# An antibody Fv against SecB

This site on the preprotein translocase subunit SecB from Eubacteriales is crowded with charge. Acidic and basic side chains alternate across its strands, loops and helices, so a binder that pairs with one charge risks meeting the opposite one next door. Every structure and binding outcome described here was predicted by computation, and none was measured.

Target sequence: MKLDKKHYHSIQLKKIQLISLKSTYNESNEGLEGNVPLSISLKNAGEVTDRNKGVCYLQVNIGSENKESELFNVEIVYKGFCESSVDISEKDLKFYLEVQSIPMLWAYARESINNIIVKMGLPPIILPAVNINEIIGEIIREDKMKED

Starting Fv: VH: DVQLQESGPSLVKPSQTLSLTCSVTGDSDGRFFPSWIRKFPGNRLEYMGYVISEDDTYYNPSLKSRISITRDTSKNQYYLDLNSVTTEDTATYYCANLAGGYWGQGTLVTVSA VL: DIVLTQSPATLSVTPGNSVSLSCRASQSVKNSLHWYQQKSHESPRLLIKAARFLESGIPSRFSGSGSGTDFTLSINSVETEDFGMYFCQQSDDDPRTFGGGTKLEIK

Co-folded model of the target and the binder:
């Protein structure tokens, strides 16, 4: 399928910035064998910055559920700059950026984390895809609870 | 770079209308969402109102029908009118973009007889 | 209106020490809480957006944490230019509101 402008969403990611990267490799925990479960957590936000413009943030933390035997830890933060080609209210834009911050930035975070892990001398890790419908559902449920 | 500057009178008498102008430079796309914020003598900050979309402006209910925010996009200027002022409206008035990254220098307006 | 309660009202610190400033919201604001600094005779300066994300040009000694109702601004190794007022501000609900501020002053 050839893409043209009718296939594009009105809100587009225009610029991506890596704003923070912290990583640690713990040599003292080398050789602690076994399938140590990974701990992956996300923190996200969407904020309107100007008329039809906003930013989204994604922080990803990955490490071990068992901190005493943790072999590595990575924290990465991406900031995405978004623009709408049509007029949109601040409230609607903020909601879109809030729900879309993860799907817009997650692939970039996954690639960066995988690259870092390989540089630590570890096998590549393919981070999971996220269920955007579940994320949207949680955001909507949280908003309704506030109204109650 | 985007720059904002407030201008208007520094002294207004009670019952009159306070009128301020926010001049915006460096916004070539005309996509600036204006807001007006004031700081009272006791260091309390208050959002007075802000543009939500092209056709929609939010006004703080505490100001009700006393406030009007208008604009002239051809001049890159935004206007605040606050009617029927009292001495309790004495404050430093700021214009800022909605996200809060750009603020004017502020202008002190004193309401007194 | 969402009330933001900042504590302490005044915080005295010797340069080089670290401090934490608290902001508590009357209801959840999720991550839509922002931190501003205002020095004497200056306009407010945005430090942290959305609870934890540092604005461009803000020194890394500043950090933010929390979500929901309880938020913290931390300043690691306070410098003399850090003295002034600090405000939290929420953008989750209209009207947007500010906290009452914390004054950071030299001990």
């Amino acid at each position: 399928m050839k893409l043209d402008k009718k296939h594009y969403h009105s809100i587009q990611l225009k610029k991506i910035q890596l704003i923070s990267l912290k990583s640690t490799y713990n040599e003292s925990n080398e050789g602690l064998e076994g399938n140590v479960p990974l701990s992956i957590s996300l923190k996200n936000a969407g904020e309107v910055t100007d008329r039809n413009k906003g930013v989204c943030y994604l922080q990803v933390n990955i490490g071990s559920e068992n901190k005493e035997s943790e072999l590595f830890n990575v924290e990465i933060v991406y900031k995405g700059f978004c623009e709408s080609s049509v007029d949109i209210s601040e409230k609607d834009l903020k909601f879109y950026l809030e729900v879309q911050s993860i799907p817009m930035l997650w692939a970039y975070a996954r690639e960066s984390i995988n690259n870092i892990i390989v540089k630590m001398g570890l096998p590549p890790i393919i981070l999971p895809a996220v269920n955007i419908n579940e994320i949207i559902g949680e955001i909507i449920r949280e908003d309704k609870m506030k109204e109650d | 770079d985007v720059q904002l500057q407030e201008s208007g009178p520094s002294l207004v008498k009670p019952s009159q209308t306070l009128s301020l102008t926010c001049s915006v430079t460096g916004d070539s796309d005309g996509r600036f969402f204006p807001s007006w914020i004031r700081k009272f003598p006791g260091n309390r900050l208050e959002y007075m109102g802000y543009v939500i979309s092209e056709d929609d402006t939010y006004y703080n209910p505490s100001l009700k029908s006393r406030i009007s925010i208008t604009r002239d996009t051809s001049k890159n200027q935004y206007y605040l009118d606050l009617n029927s002022v009292t001495t309790e409206d004495t404050a430093t008035y700021y214009c800022a973009n909605l996200a809060g990254g750009y603020w004017g220098q502020g202008t002190l307006v004193t309401v007194s007889a | 209106d969402i009330v933001l309660t900042q504590s302490p009202a005044t915080l005295s610190v010797t340069p080089g020490n670290s401090v934490s400033l608290s902001c508590r919201a009357s209801q959840s604001v999720k991550n839509s809480l922002h931190w501003y600094q205002q020095k004497s005779h200056e306009s407010p300066r945005l430090l942290i957006k959305a609870a934890r994300f540092l604005e461009s040009g803000i020194p890394s000694r500043f950090s933010g944490s929390g979500s929901g109702t309880d938020f913290t601004l931390s300043i690691n190794s306070v410098e003399t230019e850090d003295f002034g007022m600090y405000f939290c501000q929420q953008s989750d609900d209209d009207p947007r509101t500010f906290g009452g501020g914390t004054k950071l002053e030299i001990k």

Numbering is sequential along each chain. Binder residues are marked VH or VL, and all others belong to the target. Each variant was made from, and compared with, the best design so far, called the parent.

## Position 52 in VL and VH

VL R52->Y ranked worse than the starting design. The model could not place either Fv reliably on SecB, so no contacts explained the cost of this CDR-L2 mutation.

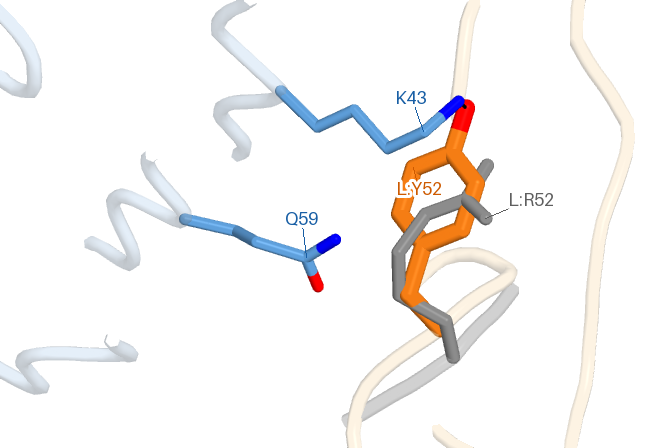
VL R52->Y with target K43 and Q59; close-ups show the old side chain in gray, the new one in orange and target residues in blue. The close-ups each come from a single predicted structure, whose polar contacts are dashed; the text goes by what most predictions agree on, which may be fewer bonds.

VH I52->F ranked better and became the parent. The Fv now had a defined pose, with the CDR-H2 phenylalanine against target R51. A flat ring may offer arginine a better surface than branched isoleucine does.

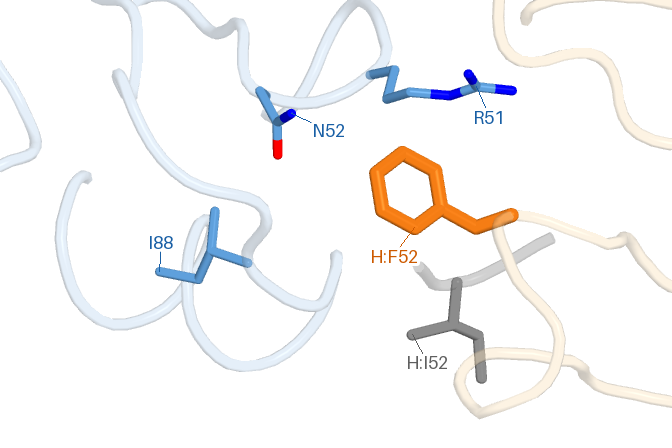
VH I52->F with target R51, N52 and I88, the old binder laid onto the new pose.

## The VH side of the interface

VH R31->Y was less likely to bind, by the model. The CDR-H1 arginine had formed a salt bridge with E83 and a backbone hydrogen bond with R51, while lying against the like-charged K53. With tyrosine the pose became uncertain, suggesting that the bridge outweighed that repulsion.

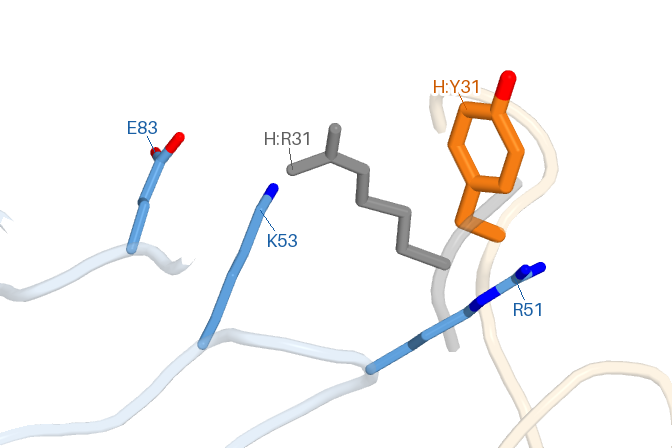
VH R31->Y with target R51, K53 and E83.

VH Y50->M was predicted to be severely damaging. The CDR-H2 tyrosine had rested against E90 and hydrogen-bonded to it. Methionine has neither ring nor hydroxyl, which may be why no reliable placement remained.

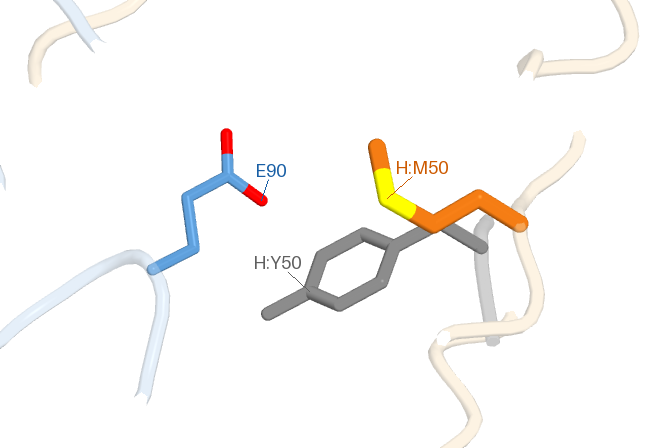
VH Y50->M with target E90.

VH F52->H was predicted to be tolerated, ranking about level with the parent, which was kept. Histidine gave up the packing against R51 and only grazed E90. That packing thus seemed dispensable, although both residues that did well here were aromatic.

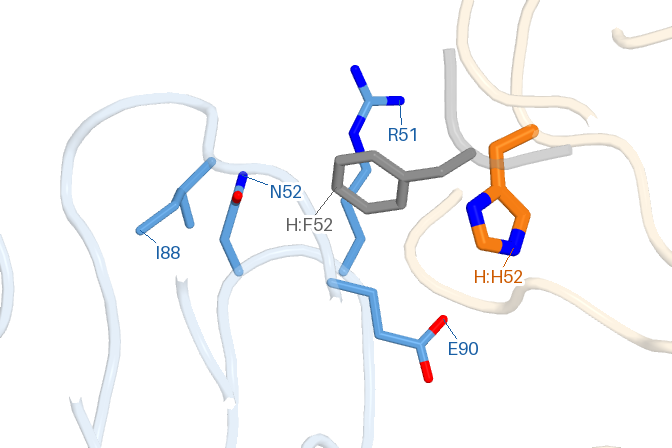
VH F52->H with target R51, N52, I88 and E90.

VH D56->K ranked worse. This CDR-H2 aspartate had touched S89 and hydrogen-bonded to the backbone of E90. Lysine left the pose unresolved, perhaps because its side chain cannot accept a hydrogen bond from a backbone amide.

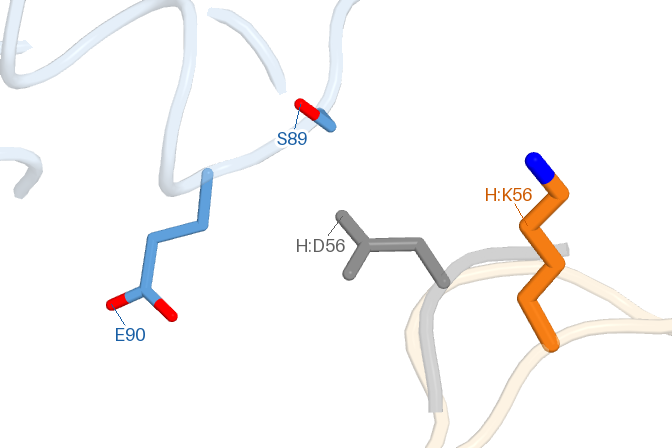
VH D56->K with target S89 and E90, the variant laid onto the earlier design's pose.

## The target's strands and their charged surroundings

VL E55->R ranked far worse and left the docking uncertain. The CDR-L2 glutamate had only brushed Y57, too little contact to explain so large a drop.

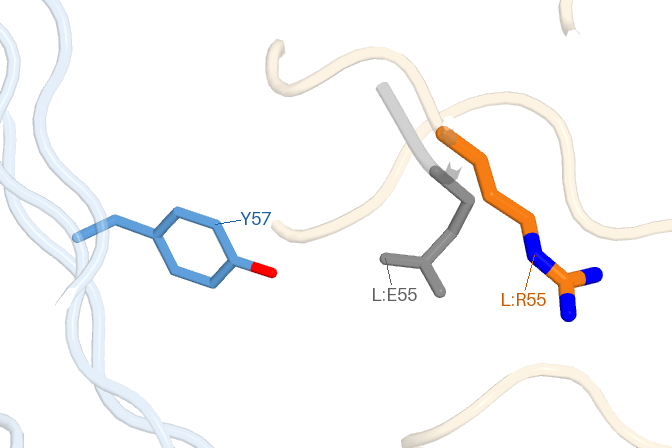
VL E55->R with target Y57.

VH D29->W was much less likely to bind, by the model. In CDR-H1 the aspartate had formed a salt bridge with K53. Tryptophan removed the charge and added bulk, either of which could have cost the Fv its defined pose.

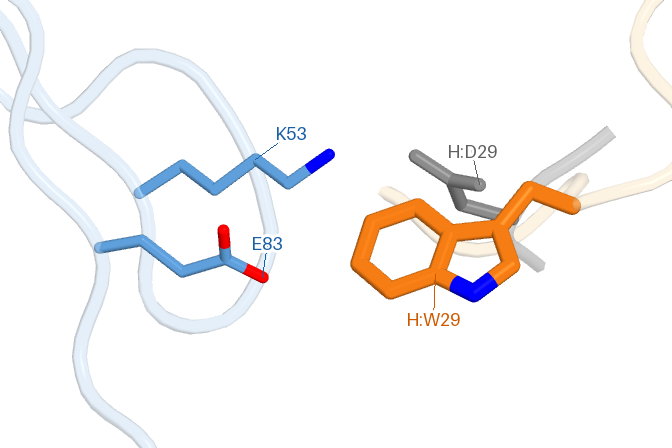
VH D29->W with target K53 and E83.

VH N97->S was predicted to be damaging. The CDR-H3 asparagine had hydrogen-bonded to the backbone of T49. Serine is also polar but may have been too short to reach, and the model found no dependable pose.

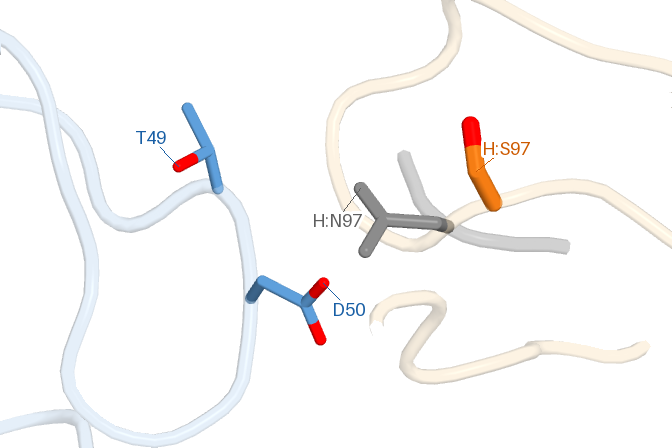
VH N97->S with target T49 and D50.

VL D92->Y ranked far worse. This CDR-L3 aspartate had paired with K146 despite sitting near the acidic E98 and D143. The placement became unreliable with tyrosine, so the salt bridge probably mattered more than relief from the neighbouring acids.

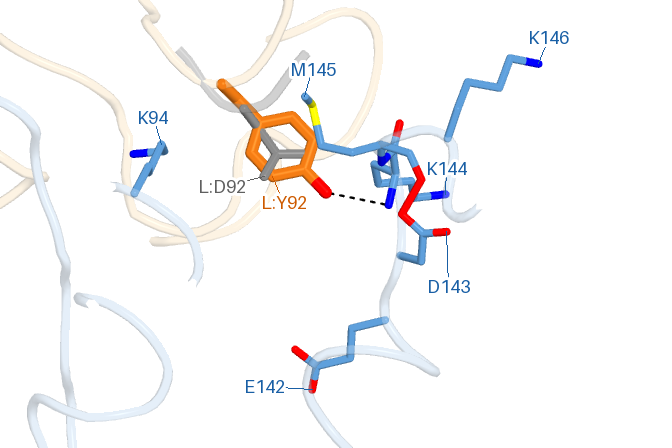
VL D92->Y with target K94, E142, D143, K144, M145 and K146.

## CDR-H2, CDR-L1 and CDR-H3

VH S53->D was predicted to be advantageous and joined VH F52 in the new parent. Serine had made no consistent target contact, whereas aspartate formed a salt bridge with R51. VH R31 also no longer sat close to the positive charge of K53, and both changes may have helped.

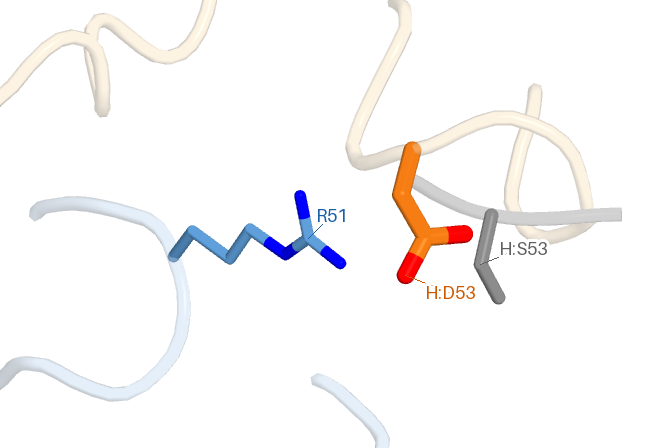
VH S53->D with target R51.

VL K30->G ranked worse. The CDR-L1 lysine had bridged to E98 and D143 and lain against E142, though near the like-charged K146. Glycine only skimmed K146. Hydrogen bonds from VL S28 to K146 and VL S91 to E47 also vanished, as did packing of VH A99 against T49, suggesting that the lysine steadied the wider interface.

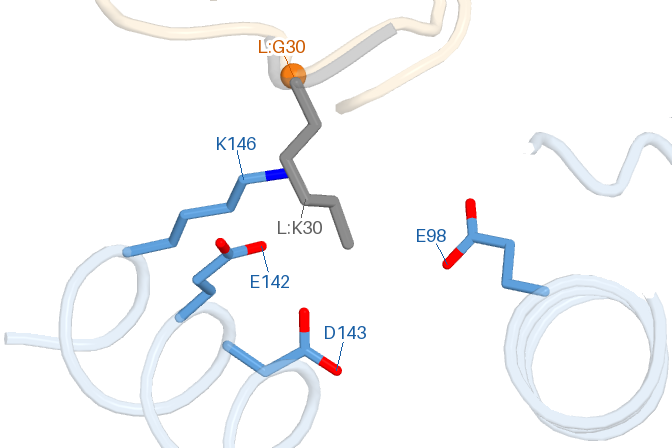
VL K30->G with target E98, E142, D143 and K146.

VH A99->G was far more likely to bind, by the model, and became the parent. Alanine had pressed against T49, whereas glycine formed a backbone-to-backbone hydrogen bond with it. Removing the methyl probably let CDR-H3 approach the strand more closely. VH N97 gained packing against D50, and VH R31 gained packing against E83 and a hydrogen bond to the S84 backbone. VL R52 no longer had a close like-charge contact with K43. The gain came despite loss of the bridge between VH D53 and R51.

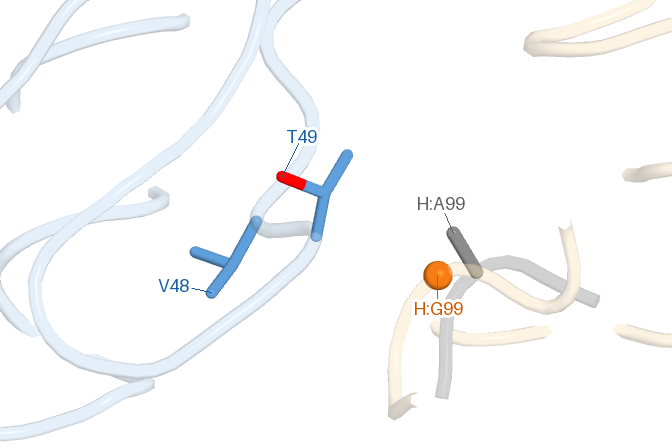
VH A99->G with target V48 and T49.

VH N97->K was predicted to be strongly damaging. Asparagine had hydrogen-bonded to both D50 and the T49 backbone. Lysine still touched D50 and formed a salt bridge with it, and VH D53 regained its bridge to R51. However, the T49 bond disappeared, along with the bonds from VH R31 to the R51 backbone. Together with the serine result, this suggested that asparagine's length and amide suited the strand.

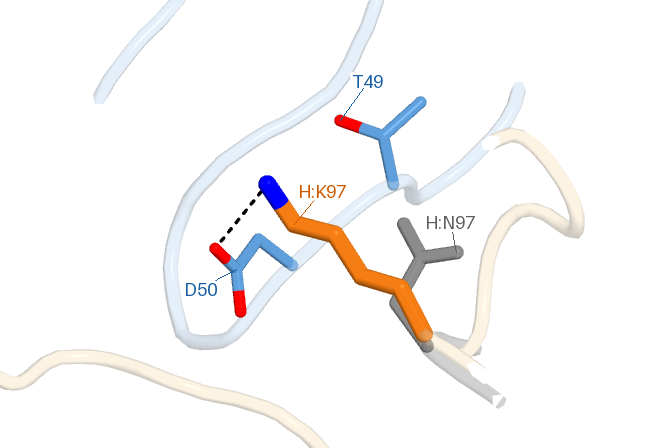
VH N97->K with target T49 and D50.

## CDR-L3 and CDR-H1

VL D92->R ranked worse. Arginine traded the salt bridge with K146 for bridges with E98 and D143, and put positive charge beside K146. VL K30 gained a bridge to E142 and VL D93 one to K146, while VH R31 lost its packing against E83. The added ion pairs did not compensate, and as with tyrosine, aspartate appeared the better fit.

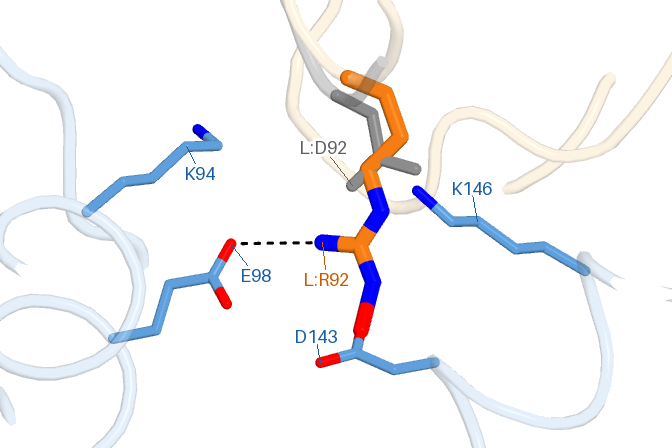
VL D92->R with target K94, E98, D143 and K146.

VH P34->V was less likely to bind, by the model. Neither residue touched the target consistently. VH F32 gained contact with D50, but VH R31 lost hydrogen bonds to the backbones of R51 and N52, and VL R52 again approached the charge of K43. Proline may have acted indirectly by shaping CDR-H1.

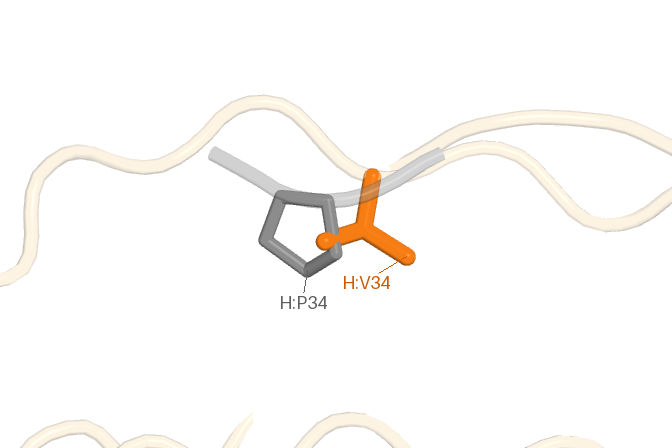
VH P34->V, with no target residue close enough to be drawn.

## The interface as a whole

The best design carried VH I52->F + S53->D + A99->G. It ranked far better than the start, with a moderately confident predicted interface.

Final Fv: VH: DVQLQESGPSLVKPSQTLSLTCSVTGDSDGRFFPSWIRKFPGNRLEYMGYVFDEDDTYYNPSLKSRISITRDTSKNQYYLDLNSVTTEDTATYYCANLGGGYWGQGTLVTVSA VL: DIVLTQSPATLSVTPGNSVSLSCRASQSVKNSLHWYQQKSHESPRLLIKAARFLESGIPSRFSGSGSGTDFTLSINSVETEDFGMYFCQQSDDDPRTFGGGTKLEIK

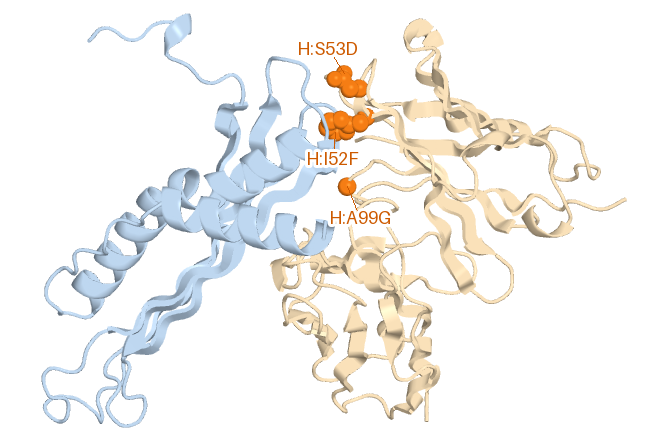
The final complex, with the target in pale blue, the binder in pale orange and side chains that differ from the start as orange spheres.

The predictions favored close backbone contact along target T49 to N52, with glycine at VH 99, an amide at VH 97 and proline retained at VH 34. Around this stretch they favored matched charges: VH D29 for K53, VH R31 for E83, VL K30 for E98 and D143, and VL D92 for K146. An aromatic ring suited VH 52, near R51. Aspartate helped at VH 53, although its salt bridge did not persist. VH Y50, VH D56, VL R52 and VL E55 were also best kept, though their final contacts did not show why.

The predictions disfavored replacing paired charges with aromatics or glycine, and reversing the charge of the binder's acids. They also argued against adding salt bridges at the expense of backbone hydrogen bonds.